The binder covered a mostly helical surface of the target, a putative PIN-family toxin component from Clostridium. Leucines and aromatic side chains lay there among polar and positively charged ones.

Target sequence: MRVVIDTCVMIAGTMGQTYEKQILNLVRMNKIEMIYSQDVLTEYLLAPTNFLLKANKNNKLSDRQIKHSAYKLSNSMSFFICNCAKHIVVKADGQYLEDKSDDKLINLAIDGNAKYIVSINCDLFEEVNVKNKNGESIVSISPYQFMRLFK

Starting binder, a 90-residue minibinder: MKLKELYKEMNREFSKLVDESYRTGDFKGLGRKALDLAKKYLKKNRDIYKYAKFLILLIILFDNENGQEVFEEFEEEIEEYRRRRRRRRR

The binder's helix 1 ran along the target from Arg64 to Phe79, while its helix 3 lay against target residues including Leu41, Leu45, Tyr71 and Cys82. All structures and effects on binding were computed, not measured. Each trial made replacements in the working design, the best binder up to that point.

## Trial 1: positions 22 and 24

With p.Tyr22Ser and p.Thr24Glu, the modelled interface deteriorated sharply. No reliable bound structure emerged. Binder Tyr22 had rested against target Arg64, Lys67 and His68, whereas Thr24 only grazed Arg64, making the lost ring the likelier cause.

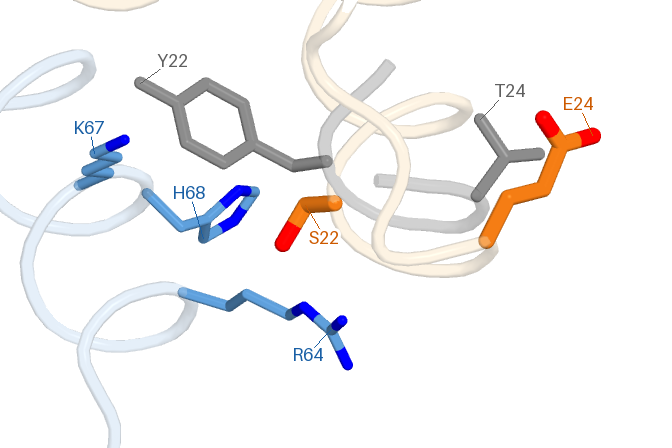
Replacements p.Tyr22Ser and p.Thr24Glu near target Arg64, Lys67 and His68, with old side chains gray, new ones orange and target residues blue. Dashes in these pictures mark polar contacts in a single prediction; the text follows the consensus of the predictions, so the two can differ.

## Trial 2: positions 51 and 61

The pair p.Tyr51Met and p.Leu61Tyr gave a much poorer predicted binder. Its placement was uncertain. Methionine could not reproduce binder Tyr51's hydrogen bond to target Asn83, and a bulky, polar-tipped tyrosine may have fitted badly where Leu61 had met target Leu45 and Leu46.

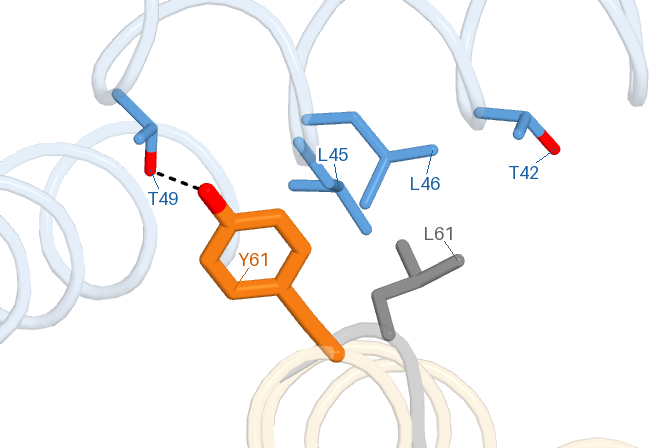
Replacement p.Leu61Tyr beside target Thr42, Leu45, Leu46 and Thr49.

## Trial 3: positions 15 and 54

Combining p.Ser15Asn and p.Phe54Met improved the modelled interface, and both entered the working design. Binder Met54 kept phenylalanine's contacts with target Leu41, Ser78 and Cys82, but not Tyr36 or Ile81. Asn15 brushed target Tyr71, Lys72 and Asn75, where serine had grazed only Asn75, and binder Asp19 gained a salt bridge to target Lys72. Flexible methionine may have let the helices settle better, though neither replacement was tested alone.

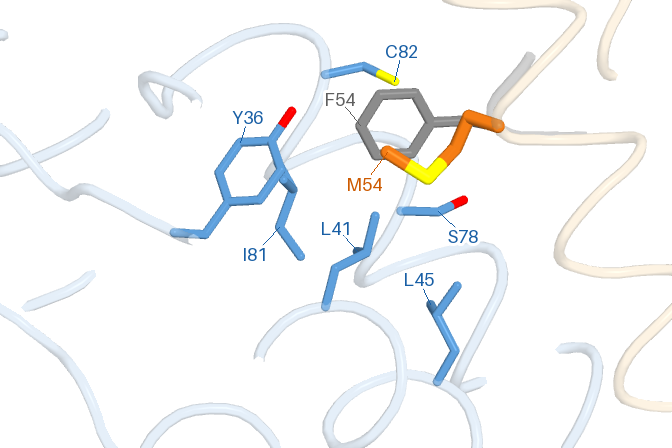
Replacement p.Phe54Met among target Tyr36, Leu41, Ser78, Ile81 and Cys82.

## Trial 4: positions 7 and 22

A variant carrying p.Tyr7Gln and p.Tyr22Phe scored above the working design and replaced it. Binder Gln7 traded packing on target Phe79 for a hydrogen bond to Asn83, while binder Tyr51 picked up Phe79. Phe22 retained the contacts with target Arg64, Lys67 and His68, adding Tyr71 and a backbone hydrogen bond to Arg64. The hydroxyl at position 22 thus seemed dispensable.

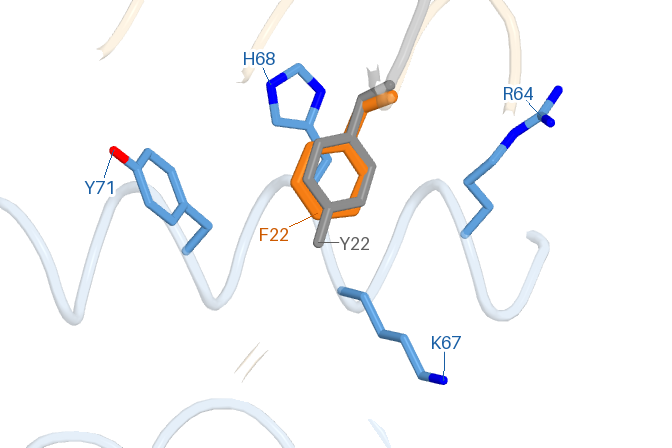
Replacement p.Tyr22Phe beside target Arg64, Lys67, His68 and Tyr71.

## Trial 5: positions 15, 55 and 61

Together, p.Asn15Ile, p.Leu55Ile and p.Leu61Phe scored far below the working design. The complex could not be modelled with confidence. Isoleucine lacked the amide through which binder Asn15 had by now bonded to target Tyr71, and a ring at position 61 may again have crowded target Leu45 and Leu46.

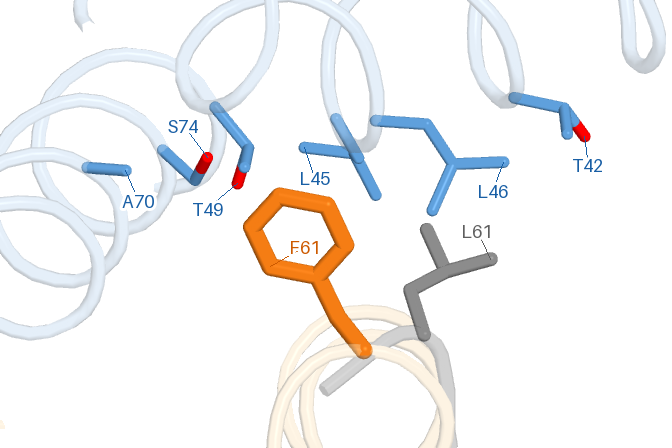
Replacement p.Leu61Phe near target Thr42, Leu45, Leu46 and Thr49.

## Trial 6: positions 55 and 58

After p.Leu55Met and p.Leu58Trp, predicted binding fell steeply. Binder Leu58 had nestled against target Tyr71, Ser74 and Asn75; tryptophan reached only Tyr71, and Met55 made no lasting contact. Binder Phe62 also lost target Ala70 and Tyr71, suggesting that the large ring displaced helix 3.

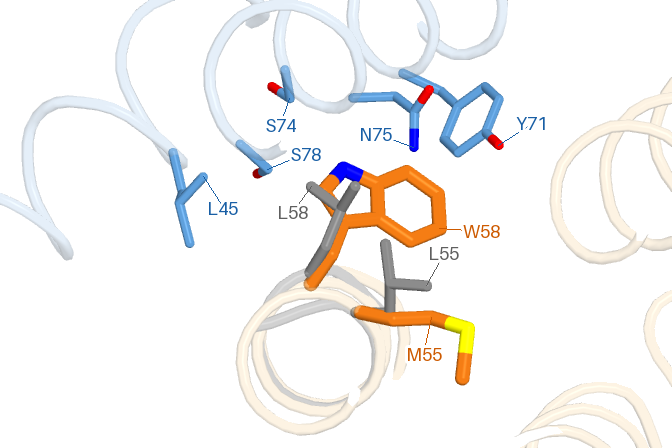
Replacements p.Leu58Trp and p.Leu55Met near target Tyr71, Ser74 and Asn75.

## Trial 7: positions 7 and 62

The modelled interface deteriorated markedly with p.Gln7Leu and p.Phe62Tyr. Binder Leu7 touched target Cys82 but gave up the hydrogen bond to Asn83. Tyr62 bonded to the backbone of target Lys67, yet kept only Tyr71 of phenylalanine's packing partners, Lys67, Ala70 and Tyr71. Either loss could have mattered.

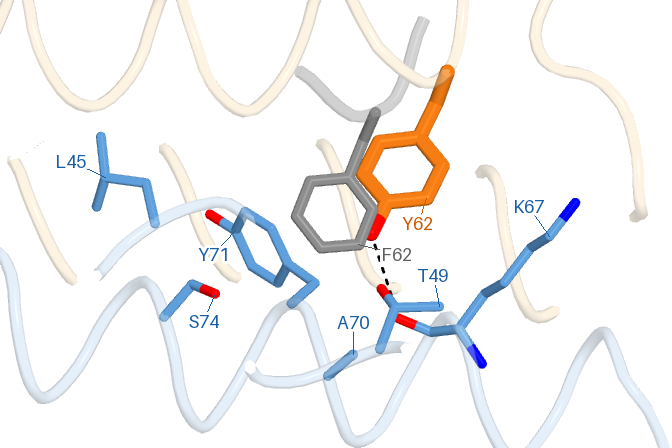
Replacement p.Phe62Tyr beside target Lys67, Ala70 and Tyr71.

## Trial 8: positions 65, 68 and 89

Introducing p.Glu65Met, p.Gln68Arg and p.Arg89Ser produced a better predicted binder, and all were carried forward. These helix 4 positions had no persistent target contact before or after. Binder Gln7 gained packing on target Phe79, but the contacts did not explain how the replacements helped.

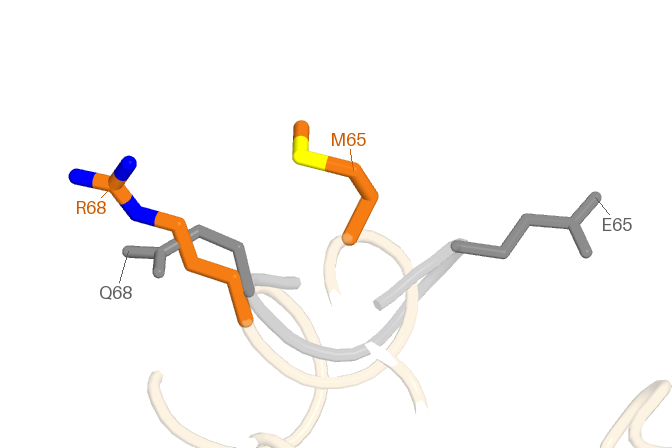
Replacements p.Glu65Met and p.Gln68Arg, with no target residue close enough to draw.

## Trial 9: positions 41, 62 and 85

With p.Tyr41Ala, p.Phe62Tyr and p.Arg85Met, the variant scored well below the working design. Binder positions 41 and 85 lay off the interface. Tyr62 kept its packing and hydrogen-bonded to target Thr49, Ser74 and the Ala70 backbone, but binder Lys4 and Lys8 lost target Asn83 and Phe79, respectively. Satisfying the hydroxyl may have shifted the binder.

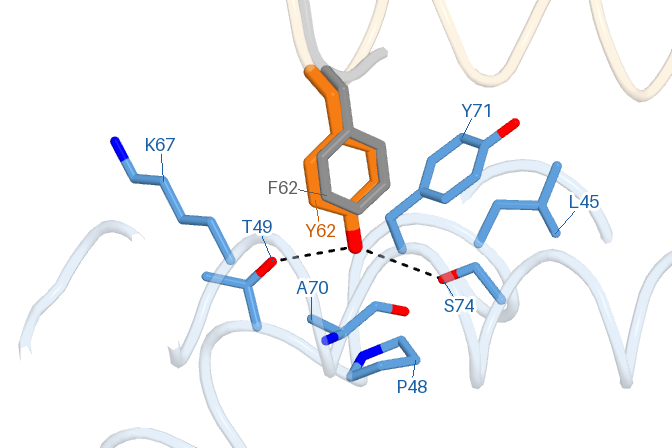
Replacement p.Phe62Tyr near target Thr49, Ala70 and Ser74.

## Trial 10: positions 9, 41 and 62

The combination of p.Glu9Gln, p.Tyr41Ala and p.Phe62Tyr was a far poorer predicted binder. Only position 62 touched the target, its new hydroxyl bonding to Thr49, Ser74 and the Leu45 backbone. Binder Lys50 lost its hydrogen bond to target Cys82. Removing binder Tyr41, in helix 2, might also have weakened the fold.

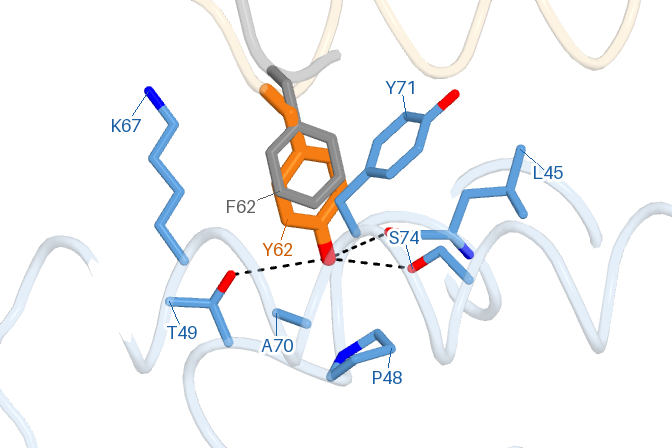
Replacement p.Phe62Tyr near target Leu45, Thr49 and Ser74.

## Trial 11: positions 11 and 62

Pairing p.Asn11Gly with p.Phe62Tyr made the modelled interface much worse. Glycine, which tends to destabilize helices, removed binder Asn11's hydrogen bond to target Asn75. Tyr62 kept its packing and bonded to target Thr49, but binder Met54 lost contact with target Tyr36.

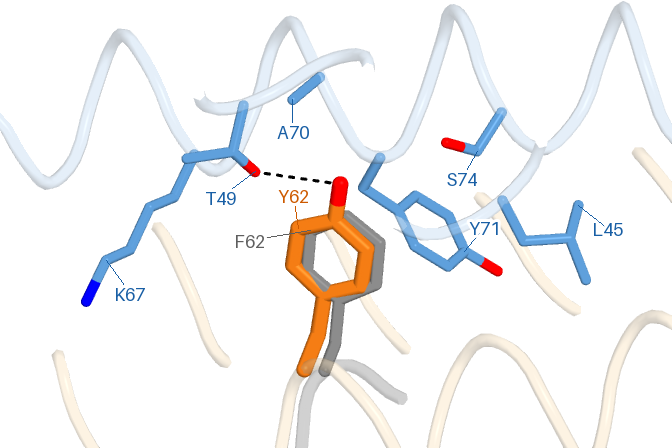
Replacement p.Phe62Tyr beside target Thr49, Lys67, Ala70 and Tyr71.

## Trial 12: positions 19 and 58

Predicted binding dropped heavily with p.Asp19Ile and p.Leu58His. No dependable complex was obtained. Isoleucine could replace neither binder Asp19's hydrogen bond to target His68 nor its salt bridge to Lys72, and histidine put a polar ring where leucine had fitted against target Tyr71.

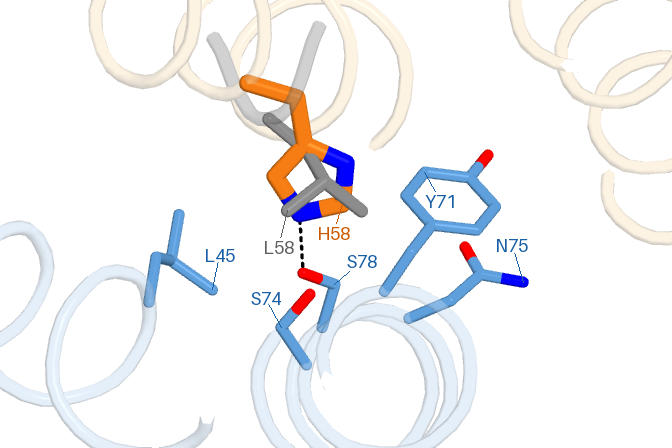
Replacement p.Leu58His near target Tyr71, Ser74 and Asn75.

## Trial 13: positions 58 and 70

A design with p.Leu58Ile and p.Val70Pro scored far below the working design. Binder Ile58 preserved leucine's contacts and added target Leu45, but binder Phe22 lost its packing on target Arg64. Proline, although off the interface, could have distorted helix 4.

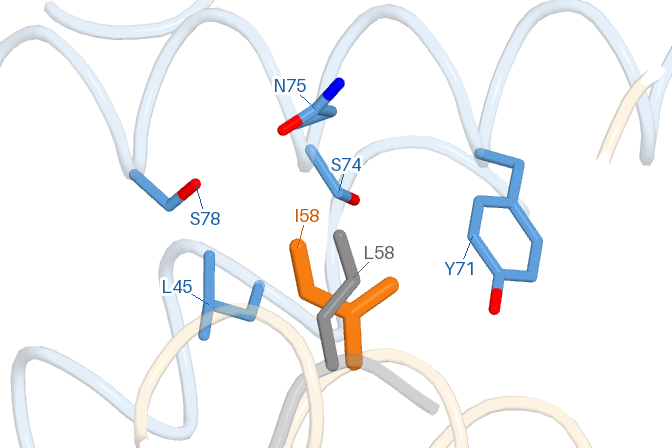
Replacement p.Leu58Ile among target Leu45, Tyr71, Ser74 and Asn75.

## Trial 14: positions 14, 15 and 51

The replacements p.Phe14Glu, p.Asn15Trp and p.Tyr51Val yielded a much poorer predicted binder. Its position on the target was unresolved. Binder Phe14 had grazed target Tyr71 and Asn15 had hydrogen-bonded to it, so a new charge and a bulky ring may have disrupted that patch. Valine was probably too short to cover target Phe79 and Cys82 as binder Tyr51 had.

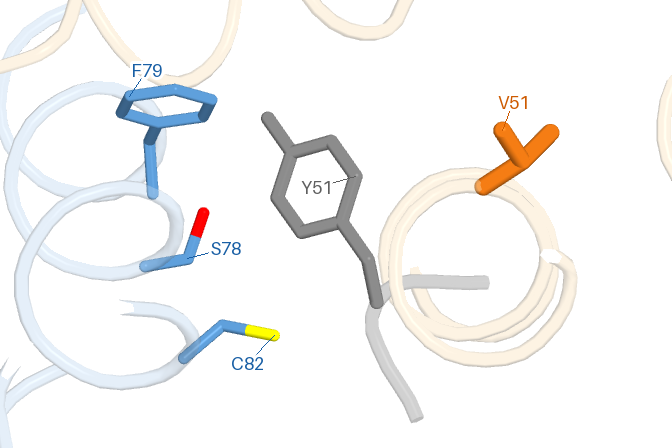
Replacement p.Tyr51Val, laid onto the earlier design's pose, near target Ser78, Phe79 and Cys82.

## Trial 15: positions 58 and 75

Under p.Leu58Ile and p.Glu75Lys, the modelled interface deteriorated greatly. Binder Ile58 touched the same target residues as leucine, and the charge reversal lay away from the target. However, binder Asn15 switched its hydrogen bond from target Tyr71 to Asn75, and Lys50 switched from target Cys82 to Tyr36, suggesting a shifted fit.

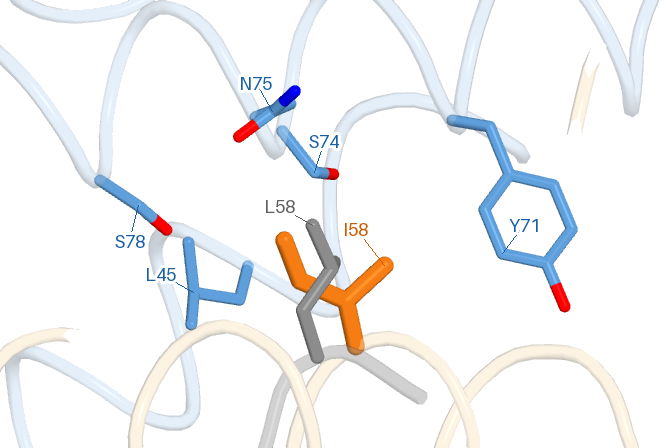
Replacement p.Leu58Ile beside target Tyr71, Ser74 and Asn75.

## Trial 16: positions 58 and 78

The conservative pair p.Leu58Ile and p.Ile78Val scored far below the working design. Binder Val78 made no stable target contact, and Ile58 kept leucine's partners, although Asn15 again left target Tyr71 for Asn75. With isoleucine common to three such results, its branching near the backbone probably suited this site poorly.

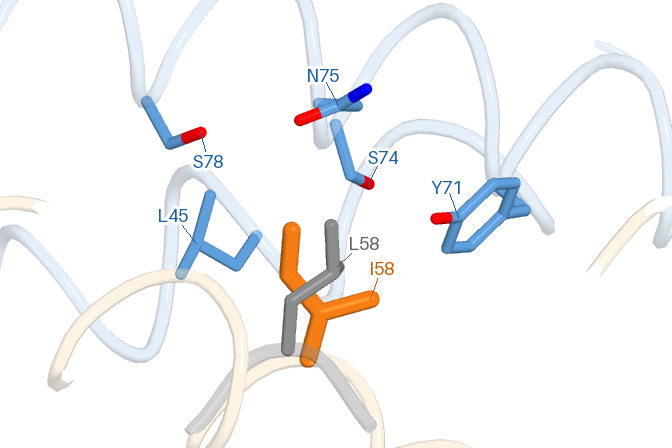
Replacement p.Leu58Ile near target Tyr71, Ser74, Asn75 and Ser78.

## Trial 17: positions 22, 55 and 62

Making p.Phe22Met, p.Leu55Tyr and p.Phe62Leu together left a far poorer predicted binder. No binding arrangement was convincing. The binder had lost the rings that met target Arg64 and His68 at position 22 and target Ala70 and Tyr71 at position 62, while gaining bulk near target Asn75 and Ser78. Any of these could have contributed.

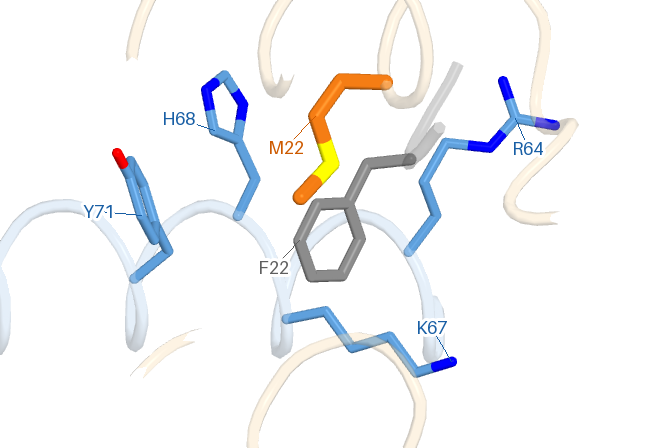
Replacement p.Phe22Met beside target Arg64, Lys67, His68 and Tyr71.

## Trial 18: positions 55 and 62

With p.Leu55Lys and p.Phe62Tyr, the modelled interface worsened substantially. Binder Lys55 hydrogen-bonded to target Asn75, which leucine had only grazed, and Tyr62 bonded to target Thr49, Ser74 and nearby backbone. Yet binder Asp19 lost its salt bridge to target Lys72, and Lys50 its bond to target Cys82. The new bonds apparently did not repay the disturbance elsewhere.

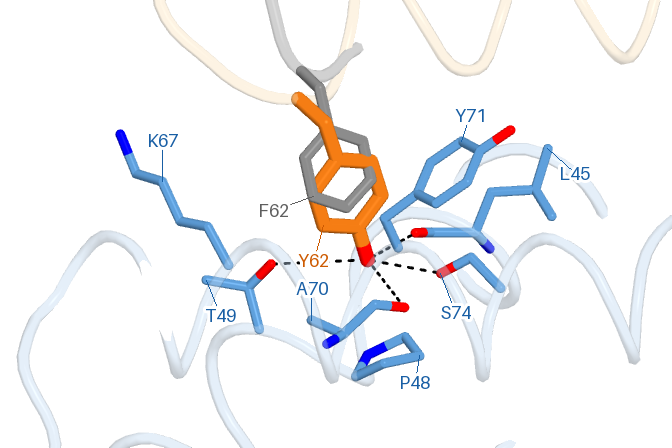
Replacement p.Phe62Tyr near target Leu45, Thr49, Ala70 and Ser74.

## What the predictions favored

The best design came from trial 8 and included the replacements of trials 3 and 4. It was a far better predicted binder than the start, with a confidently modelled interface.

Final binder: MKLKELQKEMNREFNKLVDESFRTGDFKGLGRKALDLAKKYLKKNRDIYKYAKMLILLIILFDNMNGREVFEEFEEEIEEYRRRRRRRSR

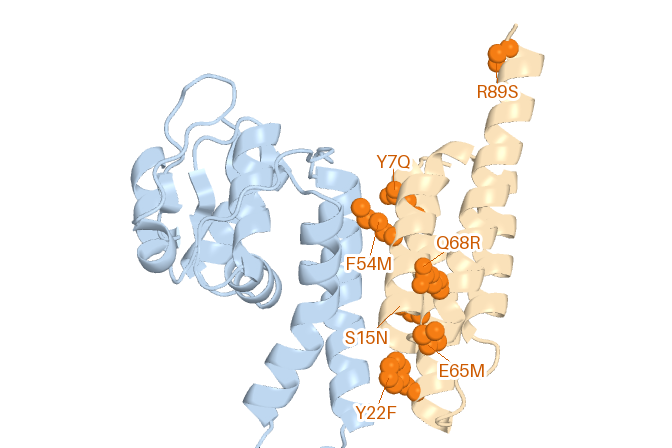
The final complex, with the target pale blue, the binder pale orange and side chains differing from the start as orange spheres.

On binder helix 3, the predictions favored a hydrophobic face: Tyr51 over target Phe79 and Cys82, Met54 against Tyr36, Ser78 and Ile81, Leu57 and Leu61 around Leu45, Leu58 against Tyr71, Ser74 and Asn75, and Phe62 over Lys67, Ala70 and Tyr71.

On binder helix 1, they favored a ring at position 22 beside target Arg64 and His68, with polar side chains elsewhere: Gln7 for target Asn83, Asn11 for Asn75, Asn15 for Tyr71, and acidic Asp19 for His68 and Lys72.

Because replacements always came in groups, individual effects remained inferences. The patterns argued against substituting binder Leu58, even with isoleucine, placing rings at 61, shrinking 22 or 51, and removing helix 1's polar contacts. They also disfavored tyrosine at 62, whose extra hydrogen bonds always came with contacts lost elsewhere.